User: The target is an EthD family reductase from a Gammaproteobacteria bacterium: MLKVLVLVHRRPGLTHEEFTRGYRDEVGPAVAQNVPGVIRYAQNHHPQQRDGSDAPWDGVGELWLADLAAWQRVQEFAASPAGQAVVDLEAKYIDRSRMTILVCDEVVMKDDGAEMPRPPQPLPADSGGAGGTASGA

The starting binder is a nanobody: QVQLVESGGGLVQAGGSLRLSCAASGSTLSRYPVGWYRQAPGKQRDFLAVILINGVTKYADSVKGRFTISRDNAKNTAYLQMNSLKVEDTAVYYCAAGTPDADYEVYWGQGTQVTVSS

Folding the sequences together gives this model.
């Protein structure tokens, strides 16, 4: 599994709030909907250091890709007219001159979700029938 | 599997207007970026306009201000409004669903001829 990390700074002149809204609400959907070969995309907002102080970045994007061939297709997309439309949108909020892109081999060391036991089905539903479901799972 | 059919081409005088349609069937067009391209005889296929899934658009410099791409999801159709047509705009016009050379699958229409007379 390939992991691409995109460390971003807000464009000069934006407030943190303006950056957060544009990055989350405009850039995020455009990348998620249009960039080919992305298995998962996540944005990390308001990054802070361990002591609670501000991180040097305003956001960290994560893309999951199958392999380097998929990453090459993302780069071909970025060079295409459709990809340049996404780049132009990014440039409204992100200082692209300070963007750092790290292409990593992801090695998963722990995955608690794999092959987890199924919970037992509750017995009383057949006899009682009553009860709402609480939202919040 | 998207099937695309272009229509609205024809003969028009210079300075005139045409509206091209790209009607989709087999799947919803709203799931793809849609692009318009053209190819004149003996020339490479040129990019004209694209509309992304989220509605963001981009135009080639040669048509910016004269051409407008749009999408009507209810009709499963994309459009290219072409104004202030020039003889140089004479070509076969194609729509595509997907991003050529970048997507795993790209669907093309058959093309429609546009001829601009002086």
């Amino acid at each position: 599994m390939l992991k691409v990390l995109v460390l971003v700074h807000r464009r000069p002149g934006l407030t943190h709030e303006e950056f957060t809204r544009g990055y989350r609400d405009e850039v995020g959907p455009a990348v998620a909907q249009n960039v080919p070969g992305v298995i998962r995309y996540a944005q990390n907002h308001h990054p802070q250091q361990r002591d609670g102080s501000d991180a040097p970045w305003d956001g960290v994007g994560e893309l999951w890709l199958a392999d380097l061939a998929a990453w090459q297709r993302v780069q071909e997309f970025a060079a295409s007219p459709a990809g340049q439309a996404v780049v132009d949108l990014e440039a409204k909020y992100i200082d692209r001159s300070r963007m750092t892109i790290l292409v990593c081999d992801e090695v998963v060391m722990k995955d608690d979700g794999a092959e987890m036991p199924r919970p037992p089905q509750p017995l009383p539903a057949d006899s009682g029938g009553a009860g709402g479901t609480a939202s919040g799972a | 599997q998207v099937q695309l059919v272009e229509s609205g081409g024809g003969l028009v005088q210079a300075g005139g207007s045409l509206r091209l349609s790209c009607a989709a069937s087999g799947s919803t067009l709203s799931r793809y970026p849609v692009g318009w391209y053209r190819q004149a005889p003996g020339k490479q296929r040129d990019f004209l306009a694209v509309i992304l899934i989220n509605g963001v658009t981009k135009y080639a410099d040669s048509v910016k201000g004269r051409f407008t791409i749009s999408r009507d999801n209810a009709k499963n159709t994309a459009y290219l409004q072409m104004n202030s047509l020039k003889v140089e705009d004479t070509a076969v016009y194609y729509c595509a669903a997907g991003t050529p050379d970048a997507d795993y699958e790209v669907y093309w229409g058959q093309g429609t001829q546009v001829t601009v007379s002086s």

How does it sit on the target?

Model: All structures and binding effects here are computed, not measured. Numbering is sequential along each chain, not by an antibody scheme.

CDR2 lies across two helical stretches of the target. Binder L52 rests against target N34, A82 and A85, with V50 on A82 and V56 on A85. Binder I53 and N54 cover target A30, Q33 and N34, and K58 forms a salt bridge with target D88. Framework F47 meets target P81, while CDR3 reaches target R73 and F77.

User: Say we engineer N54W/T99V into the binder. Gain, loss, or no real change in predicted binding?

Model: A large predicted loss. In the parent sequence, N54 in CDR2 lies against target A30, and T99 in CDR3 against target F77. The variant has no reliable pose, so its contacts are unknown. Tryptophan may be too bulky beside the helix, but valine also removes a hydroxyl, and the effects cannot be separated.

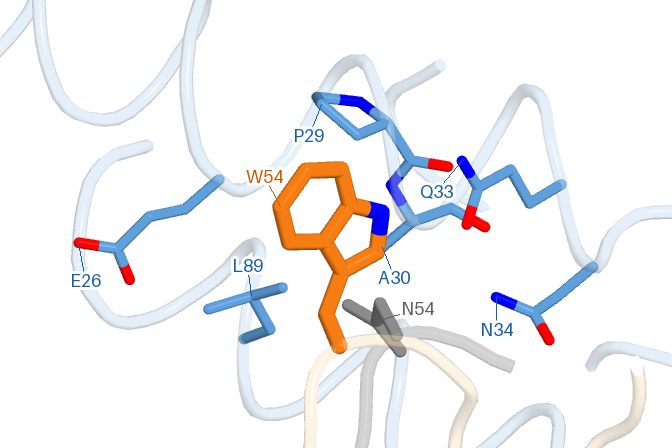
N54W near target A30, Q33 and N34, with the old side chain gray, the new one orange and target residues blue. Here and below, any dashes link polar atoms that lie close in one sampled model; the text goes by what most predictions agree on, which may be fewer bonds.

User: Is the L52R/V56D/K58N variant expected to bind the target worse?

Model: Yes, much worse, and the model cannot place it with confidence. These CDR2 substitutions put two charges where L52 and V56 cover target alanines, and remove the charge that pairs with target D88. Burying charge on a nonpolar patch is usually costly, though any of the three could be responsible.

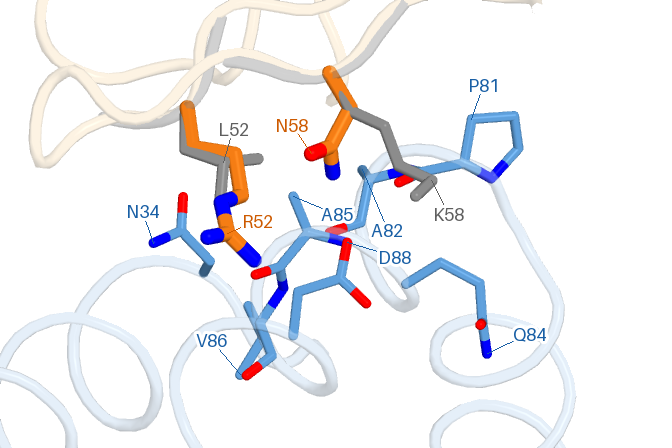
L52R and K58N laid onto the parent pose, near target N34, A82, A85 and D88.

User: Is P33N/V56I/Y104E predicted to bind more tightly than the parent sequence?

Model: No; predicted binding is far weaker, with no dependable pose. Binder P33 in CDR1 only grazes target N34, V56 rests on target A85, and Y104 in CDR3 lies against target R73. Glutamate might seem a natural partner for arginine, but this combination shows no benefit. Losing the rigid proline or enlarging V56 could also matter.

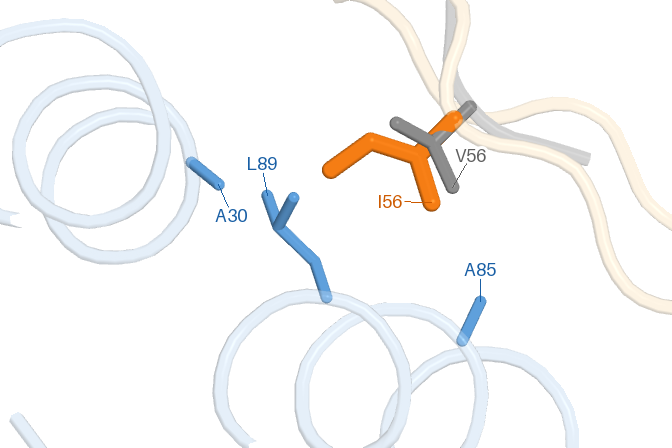
V56I beside target A30, A85 and L89.

User: Statement: V50M/D103I/Y104E would impair recognition of the target. True?

Model: True, recognition is predicted to suffer badly, and no clear binding mode emerges. Binder V50 sits on target A82, where longer methionine may not fit. Binder D103 makes a backbone hydrogen bond to target R73, which isoleucine could in principle keep. Y104E has now appeared in two losses, but never alone.

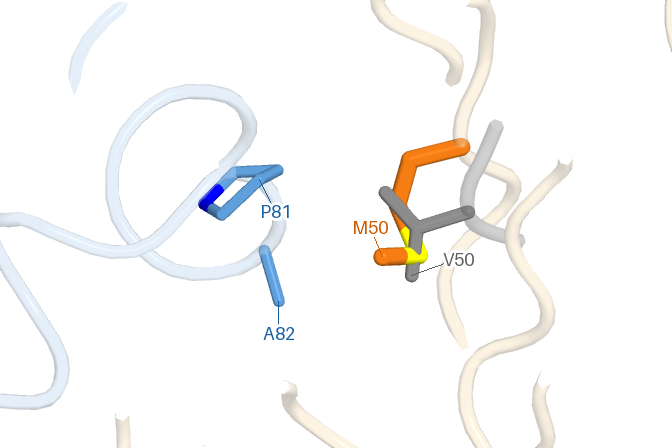
V50M beside target P81 and A82.

User: Suppose we introduce L52Y/D101E. What happens to predicted binding?

Model: It falls sharply, leaving no trustworthy pose. Binder L52 fits among target N34, A82 and A85, where a long, rigid aromatic side chain could clash. Binder D101 in CDR3 only brushes target R73 and E76, but a lightly contacting residue can still shape a loop.

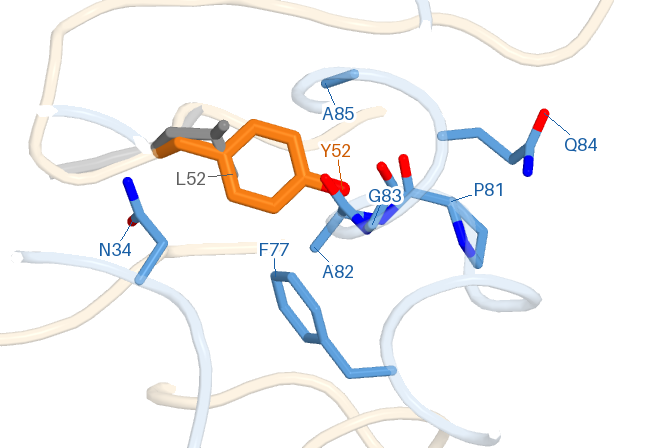
L52Y laid onto the parent pose, near target N34, A82 and A85.

User: Will L52H/K58A/A102T bind worse in the model?

Model: Yes, far worse, and its placement is uncertain. Histidine brings a polar ring to the leucine's site, and alanine cannot make the salt bridge to target D88. Threonine adds branching at binder A102, which lies against target F77 and hydrogen-bonds to R73 through its backbone. The cause is unresolved, and the starting design remains the parent sequence.

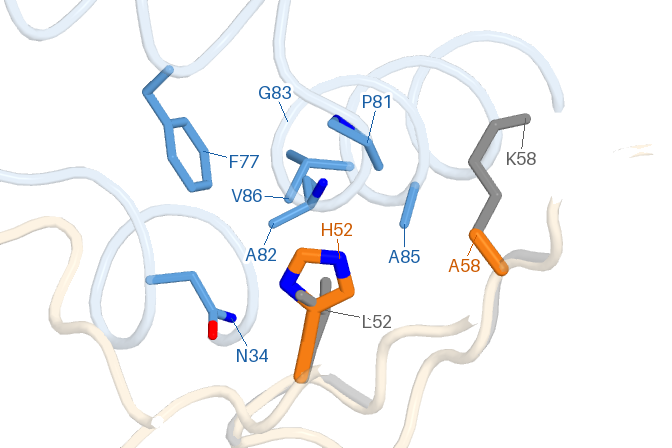
L52H and K58A laid onto the parent pose, near target N34, A82, A85 and V86.

User: Does R31K/P100T/Y104A bind more tightly than the parent sequence, as computed?

Model: Yes, it is predicted to bind more tightly, and it becomes the parent sequence. Position 31 in CDR1 has no consistent contact before or after. In CDR3, P100 has none either, whereas T100 just reaches target P36. A104 still lies against target R73 without the tyrosine ring.

Elsewhere, binder P33 gains contact with target A82, framework Y37 with target P81, and L52 with target V86. Binder V56 leaves target A85, and A102 leaves F77. A less bulky, more flexible CDR3 may let the nanobody settle differently, but no single substitution can take the credit.

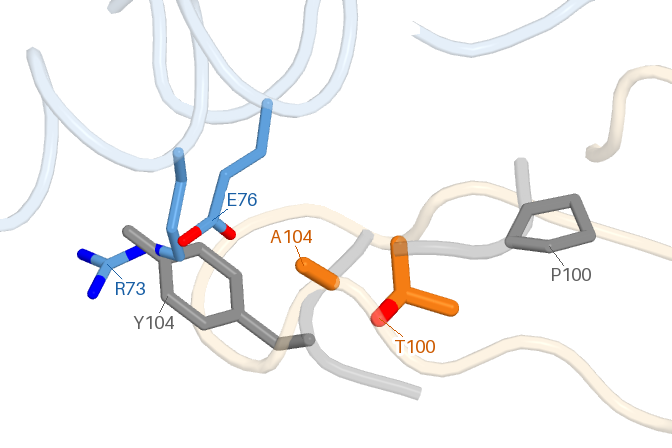
Y104A and P100T with target R73 and E76, the old binder laid onto the new pose.

User: Statement: P33L/I53V/K58Q would impair recognition. True?

Model: True, the predicted impairment is severe, with no convincing pose. Binder P33 now rests on target A82, so leucine could crowd it. Valine shortens the side chain covering target Q33 and N34, and neutral glutamine cannot replace the ionic pairing with target D88.

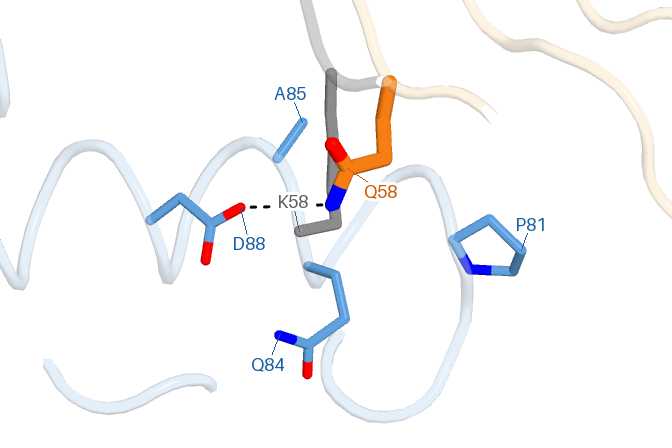
K58Q near target Q84, A85 and D88.

User: Say we make K58E alone. Gain, loss, or no real change?

Model: A large predicted loss, and the model finds no settled pose. Binder K58 runs along target Q84 and A85 and pairs with D88. Glutamate would turn that attraction into repulsion. This step isolates position 58, and the lost salt bridge is the likely explanation.

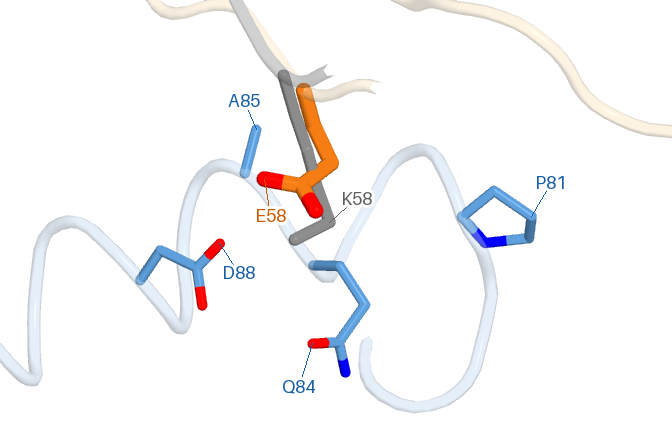
K58E near target Q84, A85 and D88.

User: Is I53L/D101E/D103Y expected to bind worse?

Model: Yes, much worse. L53 keeps the isoleucine's contacts with target Q33 and N34, including the backbone hydrogen bond. In CDR3, E101 loses the aspartate's light contact with target P36 and G37, while Y103 grazes P36 instead of R73.

Binder V56 regains target A85, but P33 leaves target A82, Y37 leaves P81, and A102 loses its hydrogen bond to R73. This suggests a disturbed CDR3, without showing which substitution disturbs it.

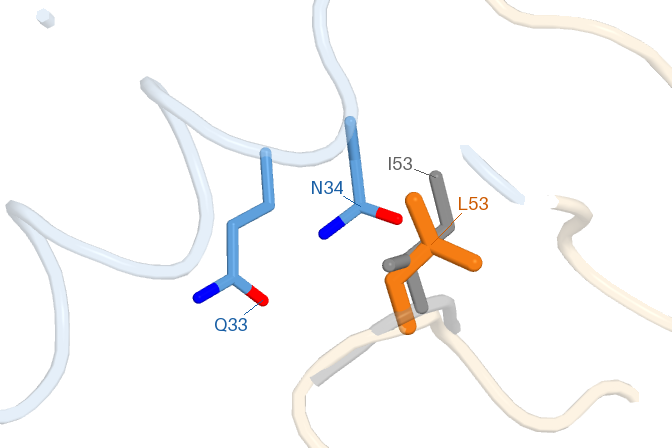
I53L beside target Q33 and N34.

User: Is V50I/N54R/K58R predicted to bind more tightly than the parent sequence?

Model: No; predicted binding is far weaker, and no pose is reliable. In the parent sequence, N54 hydrogen-bonds to target N34 and, through backbone, to Q33, an arrangement that long arginine may upset. Isoleucine adds bulk against target A82. R58 keeps the positive charge, so that charge alone does not secure the interface.

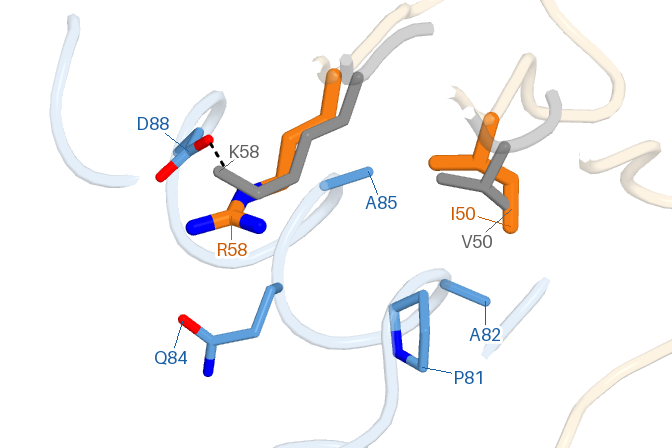
K58R and V50I near target P81, A82 and D88.

User: Statement: T28A/V106I would impair recognition. True?

Model: Not true; recognition is predicted to improve, and both substitutions carry forward. Neither position 28 in CDR1 nor 106 in CDR3 touches the target consistently, before or after, and binder P33 loses its contact with target A82. The contacts do not explain the gain.

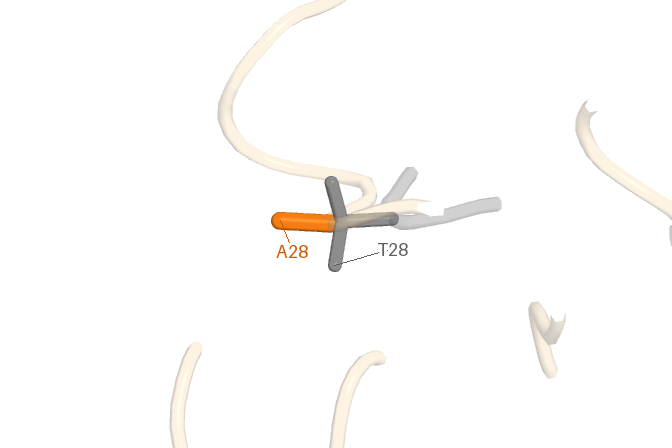
T28A, with no target residue close enough to draw.

User: Suppose we introduce T99S. Gain, loss, or no real change?

Model: A predicted gain, so S99 joins the parent sequence. Both threonine and serine only skim target P36. Serine keeps the hydroxyl and drops a methyl group, which may ease the conformation of CDR3. The gain belongs to this substitution, though no new contact accounts for it.

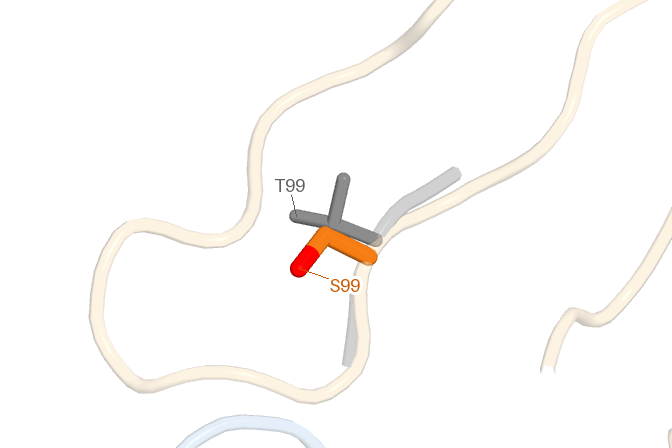
T99S, with no target residue close enough to draw.

User: Will D101L bind worse in the model?

Model: Yes, far worse. Binder D101 only brushes target P36 and G37, and leucine makes no consistent contact. The pose shifts, and binder L52 leaves target V86. Binder T100, which in the parent sequence rests on target N34 and shares a backbone hydrogen bond with G37, loses both interactions. The short, acidic aspartate may hold CDR3 in shape, which would also fit the losses in both variants carrying the longer glutamate.

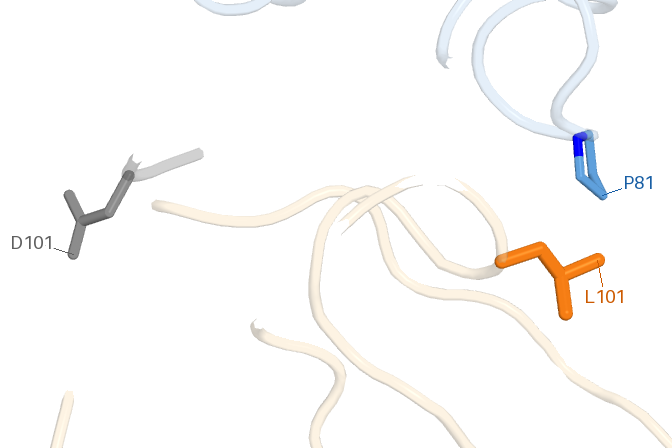
D101L with target P81, the old binder laid onto the new pose.

User: Is V50L/I53H predicted to bind more tightly than the parent sequence?

Model: No; predicted binding is much weaker, with no credible pose. Leucine extends the side chain facing target A82, while histidine replaces the aliphatic surface against target Q33 and N34 with a polar ring. Either could spoil the fit of CDR2.

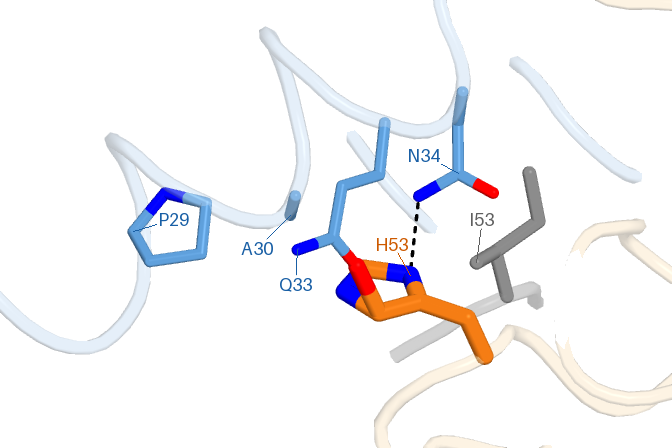
I53H near target A30, Q33 and N34.

User: Which design comes out best, and what does this target want?

Model: The best carries T28A/R31K/T99S/P100T/Y104A/V106I. It is predicted to bind far better than the start, with a confidently modelled interface.

Its sequence is: QVQLVESGGGLVQAGGSLRLSCAASGSALSKYPVGWYRQAPGKQRDFLAVILINGVTKYADSVKGRFTISRDNAKNTAYLQMNSLKVEDTAVYYCAAGSTDADAEIYWGQGTQVTVSS

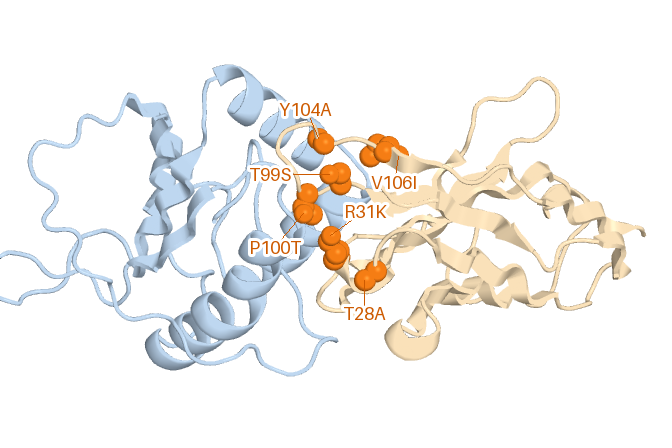
The final complex, with the target pale blue, the binder pale orange and side chains that differ from the start as orange spheres.

The predictions favor keeping CDR2 intact. Aliphatic V50 and L52 cover the target's nonpolar A82, with L52 also reaching N34, A85 and V86, while framework Y37 and F47 meet target P81. Binder I53 and the small, polar N54 engage target Q33 and N34. In this design, N54 and G55 also hydrogen-bond to the backbone of target A125 to S127. Binder K58 supplies the positive partner for target D88.

In CDR3, they favor small side chains: serine at 99, threonine at 100 against target N34 and G37, aspartate at 101, and alanines at 102 and 104 beside target R73.

The clearest things to avoid are a negative charge at binder position 58 and leucine at 101, each a large predicted loss on its own. Larger side chains at 50 and 54, and rings or charge at 52, also look unfavorable, though that evidence comes only from combined substitutions.